The target was the DUF5640 domain-containing protein from Clostridiaceae bacterium.

Target sequence: MKKHFKILLPLLLIVALVSCQQEKKPYVGTWADDNMTIILKDDNTFEIKDKDGAIKGTYKVNDDELSLVVEEVFEENPVNENIKVGDEIKVKFKVENDVFSVTYDGKVYDFPKK

Starting minibinder sequence: PSLEDIIAALKPFENNPDYGKNVRKAIRSIRKLIAALESGAPEEEIGKDLRMVEFHIENLYEWGQDPDLDIVLDDLEAIVEELEAQ

Here is the predicted structure of the unmutated complex.
């Protein structure tokens, strides 16, 4: 009668291991076009930079929405000069075929994986 | 080398047609750091000034791509790392 317990215990361990798998974050990485670089780190920090300046801060992802909170501005803001420290930027995005695409101010911008 | 020595070493690059504007901005950021250190500014202000200098180091490596400039940037980076270690 005690042999059934031995079979059930391995099955519970398999289910527990599957439940502990973490989802991949396809948006984490360094994405760049010819002029601008977007860095999304696994620790929920970001940097956006060009030749003239950078912004840094924290980000959140909710489905297809990327929310950026600007914490530092270095020289010139590469996104929009009217965006200040403490401001939040919300954009629609997707990652397909190693391209990070973002819609900002009604336009789509593509940033290949670097 | 001192931060003043770094400024002097950067001056020959400040009029380069491709990256000279960024060298001049880097020199400005180093002067600001020097002023903060000499005045005994709060750690938060010094930290901000250090991060601005670090931005310029990274920017000039990326956009300058000049081995002679990189030698000066290496020295600057070493000083910044020393200052961050306290």
């Amino acid at each position: 009668m005690k042999k059934h317990f031995k079979i059930l215990l391995p099955l519970l361990l398999i289910v527990a291991l599957v439940s502990c798998q973490q989802e991949k974050k396809p948006y984490v990485g360094t994405w760049a076009d010819d002029n601008m670089t977007i860095i999304l780190k696994d620790d929920n920090t970001f940097e956006i930079k060009d030749k003239d300046g950078a912004i840094k801060g924290t980000y959140k992802v909710n489905d297809d929405e990327l929310s950026l909170v600007v914490e530092e501005v270095f020289e010139e803001n590469p996104v929009n000069e009217n965006i200040k420290v403490g401001d939040e930027i919300k954009v629609k995005f997707k990652v397909e075929n190693d391209v990070f695409s973002v819609t900002y101010d009604g336009k789509v911008y593509d940033f290949p994986k670097k | 080398p001192s931060l003043e020595d770094i400024i002097a070493a950067l001056k020959p690059f400040e009029n380069n047609p491709d990256y000279g504007k960024n060298v001049r901005k880097a020199i400005r950021s180093i002067r600001k750091l020097i002023a903060a250190l000499e005045s005994g500014a709060p750690e938060e202000e010094i930290g901000k000034d250090l991060r601005m200098v670090e931005f310029h180091i990274e920017n000039l490596y990326e956009w300058g791509q000049d081995p002679d400039l990189d030698i000066v940037l290496d020295d600057l980076e070493a000083i910044v790392e020393e200052l961050e270690a306290q």

However plausible, the structures and binding effects reported here were computed, not measured.

## Trial 1: F55Y

Binder F55, on helix 3, rested against target G53, A54, F74 and E75. Introduced into the starting design, F55Y produced a predicted gain in binding and became the reference, the design to beat. Tyrosine kept those contacts and added a hydrogen bond to the target's G53 backbone, the likely source of the gain.

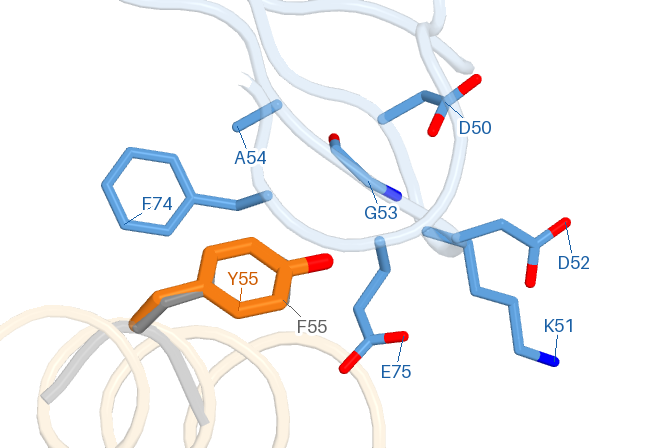
F55Y, with the old side chain gray, the new one orange, and target residues including G53, A54, F74 and E75 blue. Here and below, any dashes link polar atoms that lie close in one sampled model; the text goes by what most predictions agree on, which may be fewer bonds.

## Trial 2: N59H

Binder N59, on helix 3, hydrogen-bonded to the backbone of target loop residue K51. Predicted binding by the N59H variant trailed that of the reference. Histidine kept the bond and leaned against K51, but binder D18 lost its backbone hydrogen bond to that residue. The bulkier ring may have disturbed the fit around the loop.

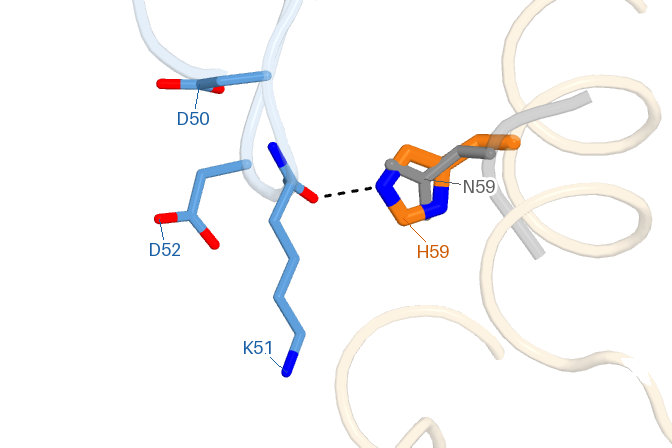
N59H beside target D50, K51 and D52.

## Trial 3: E62R

Binder E62, on helix 3, formed a salt bridge with target K49. E62R registered as a computed regression from the reference. Arginine only grazed target D34 and T37. Reversing the charge probably gave up a useful attraction to the lysine for little in return.

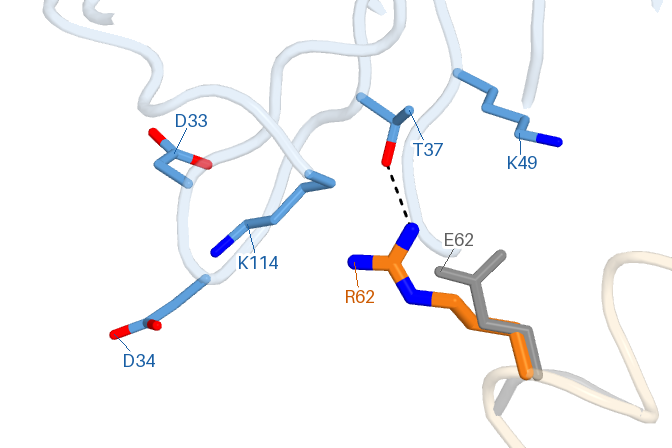
E62R with target residues including D34, T37 and K49.

## Trial 4: K25N and N59H

Binder K25, on helix 2, formed a salt bridge with target E76, while N59 bonded to the target's K51 backbone. According to the model, K25N with N59H likely diminished binding greatly. N25 touched target E75 without a salt bridge, and H59 lay against target K51, bonding to its backbone and that of D50. Binder R51 lost packing with target E72, as did binder M52 and Y55 with E75. The missing positive charge plausibly compounded the histidine's cost, although K25N was not tested alone.

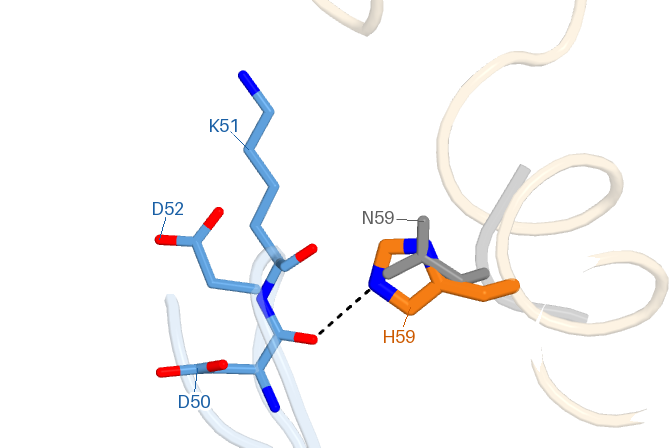
N59H, one substitution of the pair, near target D50, K51 and D52.

## Trial 5: K25H

K25H replaced only the binder lysine that paired with target E76. With this substitution, modelled binding dropped below the reference. Histidine contacted target E75, but the salt bridge disappeared, and binder M52 and Y55 again lost contact with E75. A shorter, mostly neutral side chain seemed a poor match for this acidic loop.

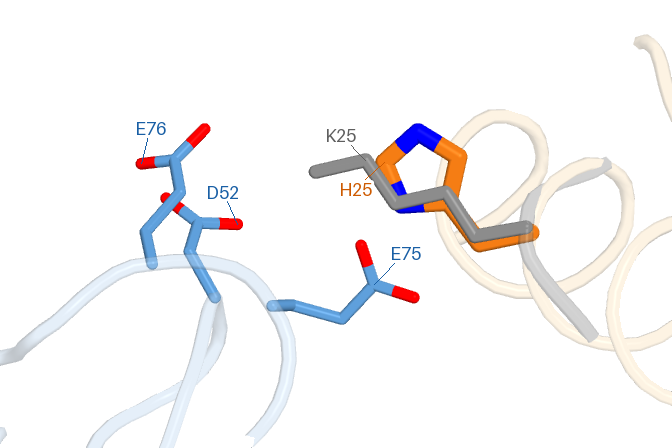
K25H near target D52, E75 and E76.

## Trial 6: K11E and N59H

Binder K11, on helix 1, had no lasting contact with the target, whereas N59 bonded to the target's K51 backbone. Introduced into the reference, K11E and N59H produced a predicted loss in binding. E11 found no partner either. H59 behaved as in trial 2, and binder D18 again lost its bond to target K51. Binder E58 no longer sat close to the like-charged target E47, but any relief was insufficient. The histidine alone could have explained the loss.

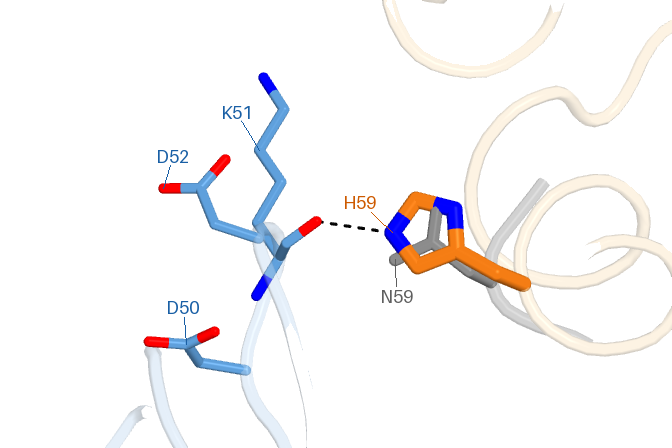
N59H, made together with K11E, beside target D50, K51 and D52.

## Trial 7: R28F

Binder R28, on helix 2, formed a salt bridge with target E75. Computed binding by the R28F variant fell short of the reference. Phenylalanine made no persistent contact with the target. An uncharged ring presumably had little to offer a glutamate that arginine had engaged through its charge.

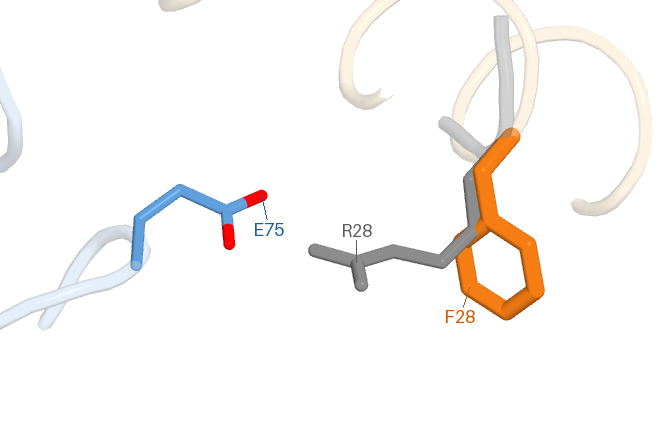
R28F and target E75.

## Trial 8: R51M

Binder R51, on helix 3, lay along target strand residue E72 and formed a salt bridge with it. R51M marked a predicted step back from the reference. Methionine still touched E72 but could not pair with its charge, suggesting that a long side chain alone was not enough here.

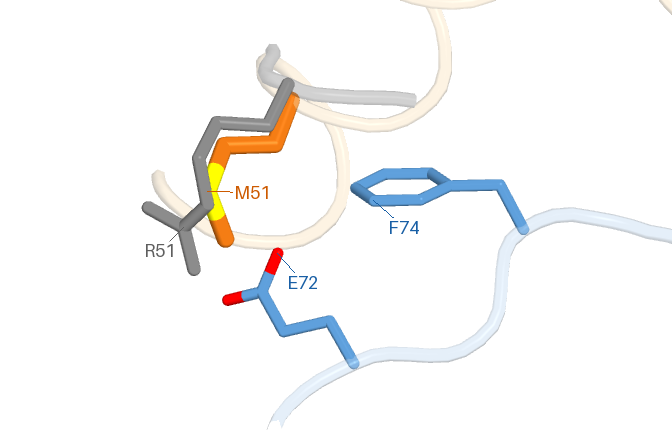
R51M near target E72 and F74.

## Trial 9: M52L

Binder M52, on helix 3, nestled against target F74 and E75. The model indicated that M52L likely weakened binding. Leucine retained the E75 contact but lost F74, and neighbouring binder R51 lost its packing with target E72. The branched side chain may have fitted less easily than flexible methionine while bringing no new interaction.

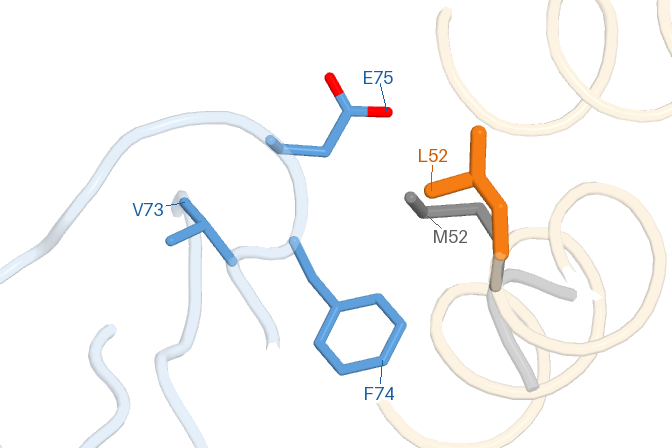
M52L beside target V73, F74 and E75.

## Trial 10: W63Y

Binder W63, on helix 3, sat against target D50 and K51. Given W63Y, predicted binding rose, and the substitution joined F55Y in the reference. Tyrosine preserved those contacts and added a hydrogen bond to the target's D50 backbone. As at position 55, an aromatic ring carrying a hydroxyl seemed to suit a surface with accessible backbone, though the smaller ring may also have helped.

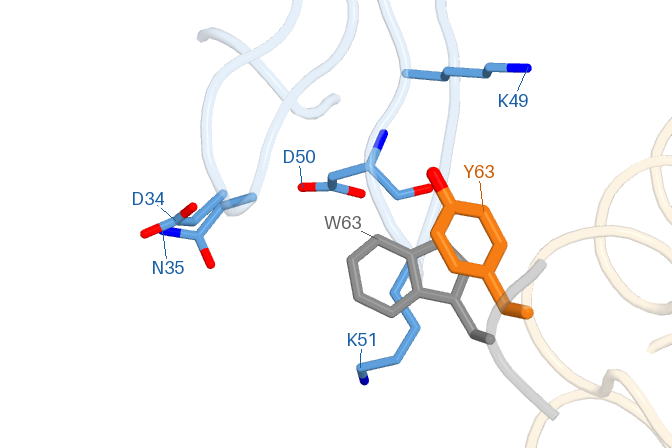
W63Y with target residues including K49, D50 and K51.

## Trial 11: K25R and M52E

In the updated reference, binder K25 touched target E75 and formed a salt bridge with E76, while binder M52 contacted target F74 and E75. Introduced together, K25R and M52E produced a computed gain in binding, and both were carried forward. R25 lay against target E75 and E76, formed salt bridges with them, and hydrogen-bonded to the target's D52 backbone. Binder E52 gave up methionine's packing and placed a negative charge near E75. Arginine's broad charged head may have outweighed that apparent cost, but neither substitution was tested alone, so the gain belonged to the pair.

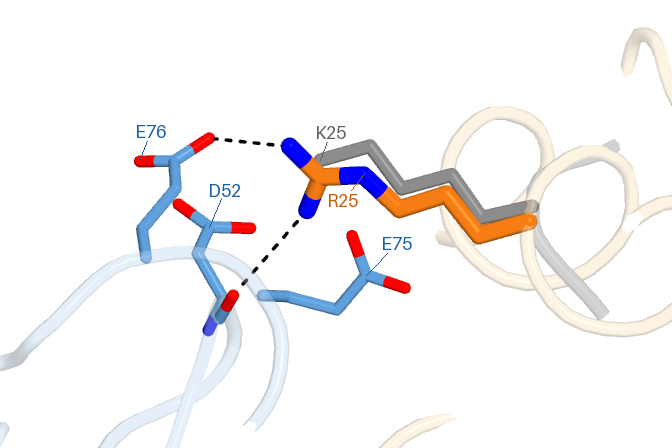
K25R, made together with M52E, near target D52, E75 and E76.

## Trial 12: Y55L and E62W

Binder Y55 covered target G53, A54, F74 and E75 and bonded to the G53 backbone, while binder E62 paired with target K49. Predicted binding by the variant carrying Y55L and E62W lagged far behind the reference. The binder could not be placed reliably, so no new contacts could be assigned. Removing the tyrosine, the salt bridge or both could have been responsible.

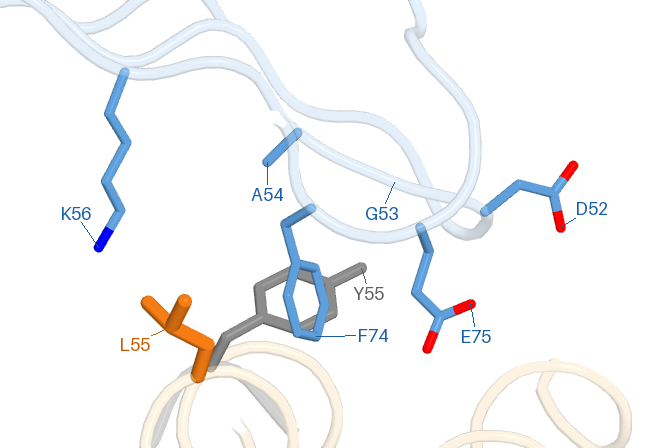
Y55L, made together with E62W, with target residues including G53, A54, F74 and E75.

## Trial 13: Y55L

Y55L alone removed the binder ring that spanned target G53, A54, F74 and E75, leaving binder E62 intact. The result was a large predicted regression from the reference. Again the model found no dependable binding arrangement, showing that E62W was not needed for the loss. Leucine, although hydrophobic, lacked the flat face and hydroxyl that probably seated helix 3 on these strands.

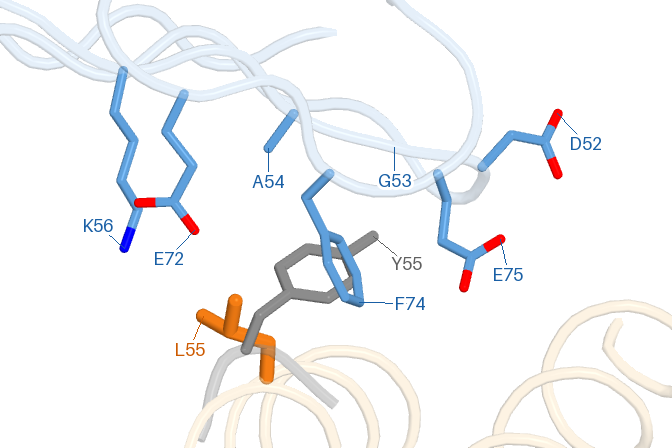
Y55L with target residues including G53, A54, E72, F74 and E75.

## Trial 14: Y55Q and E58L

Binder Y55 bonded to the target's G53 backbone and touched the surrounding patch, while binder E58, also on helix 3, lay near the like-charged target E47. By the model's account, Y55Q with E58L likely reduced binding sharply. The placement was too uncertain to interpret. Glutamine could form hydrogen bonds but probably could not replace the ring, and the separate effect of E58L remained unknown.

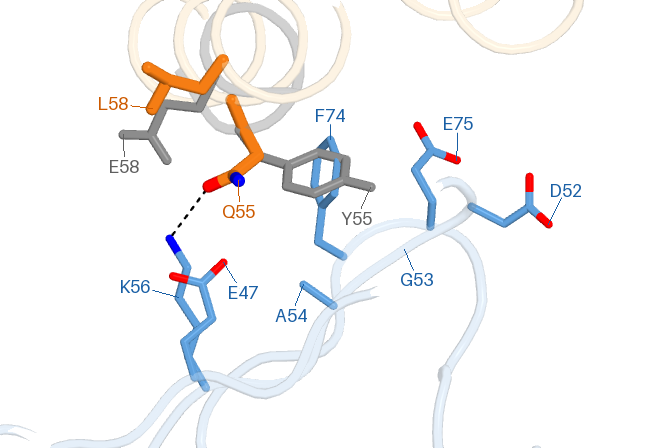
Y55Q and E58L with target residues including E47, G53, A54 and F74.

## Trial 15: N59H

N59H was repeated in the reference that now included R25, E52 and Y63, where N59 still bonded to the target's K51 backbone. Given this substitution, modelled binding dropped steeply. Histidine kept the bond and pressed against K51, but binder N22 lost its hydrogen bond to that backbone. Binder Y55 also lost its bond to target G53, and binder R25 its packing with target E76. The larger ring again appeared to hold its own contact at the expense of others.

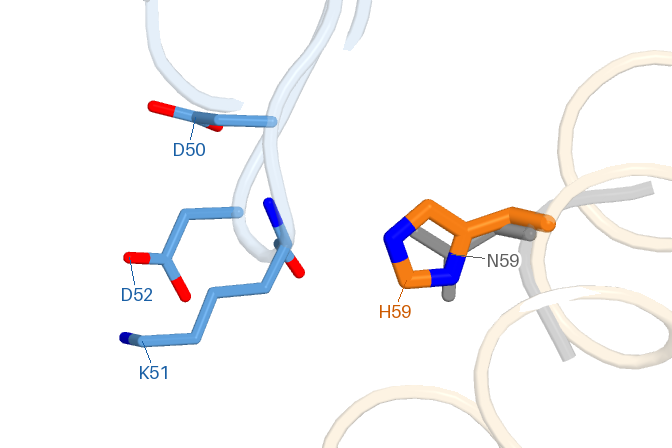
N59H in the updated reference, beside target D50, K51 and D52.

## Trial 16: Y55P

Binder Y55 lay across target G53, A54, F74 and E75, hydrogen-bonded to the G53 backbone. Introduced into the reference, Y55P produced a large loss in predicted binding. No trustworthy bound structure emerged. Proline removed the ring and hydroxyl and, lacking a backbone amide hydrogen, may also have distorted helix 3.

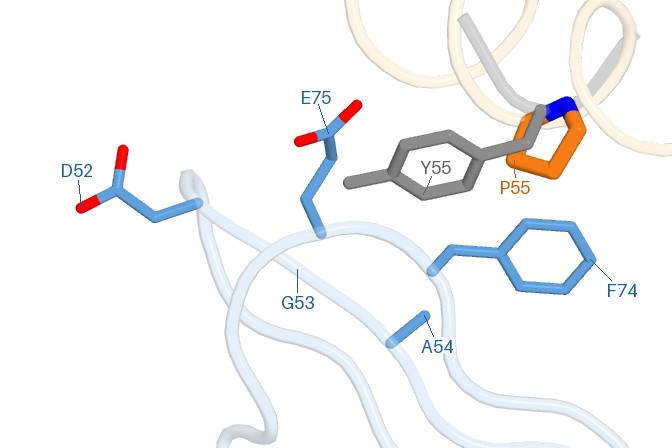
Y55P laid onto the earlier design's pose, with target D52, G53, A54, F74 and E75.

## The final design and the target's preferences

The best design came from trial 11 and carried K25R, M52E, F55Y and W63Y. It was predicted to bind far better than the starting design, and its interface was modelled with confidence.

Final sequence: PSLEDIIAALKPFENNPDYGKNVRRAIRSIRKLIAALESGAPEEEIGKDLREVEYHIENLYEYGQDPDLDIVLDDLEAIVEELEAQ

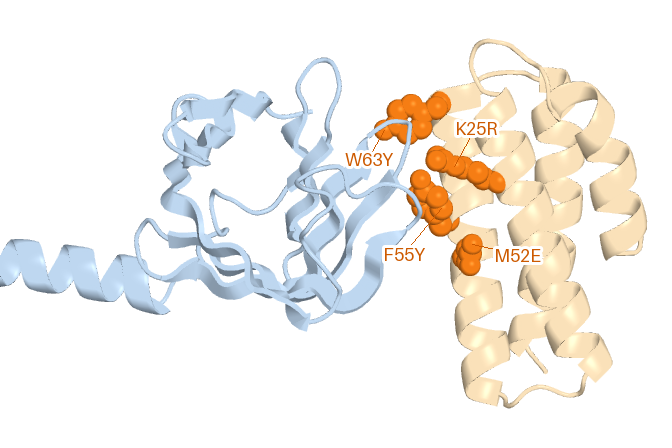
The whole final complex, with the target pale blue, the binder pale orange, and side chains that differ from the start as orange spheres.

The predictions favored a binder that combined aromatic packing with hydrogen bonds to the target's backbone between D50 and G53. Binder position 55 appeared to be the anchor: tyrosine outperformed phenylalanine, and every variant without an aromatic ring there fared far worse. Tyrosine was also preferred to tryptophan at 63, although in the final model it retained only its packing, without the bond to target D50. Position 59 called for compact asparagine, since histidine lost in every setting tried.

Around that core, the predictions favored complementary charges: long, positive side chains at binder positions 25 and 28 facing target E75 and E76, arginine at 51 facing target E72, and glutamate at 62 facing target K49. Binder position 52 was less settled, as leucine lost and glutamate advanced only alongside R25. The changes to avoid were neutralizing or reversing the salt-bridging residues, placing histidine at 59 and, above all, removing the aromatic ring at 55.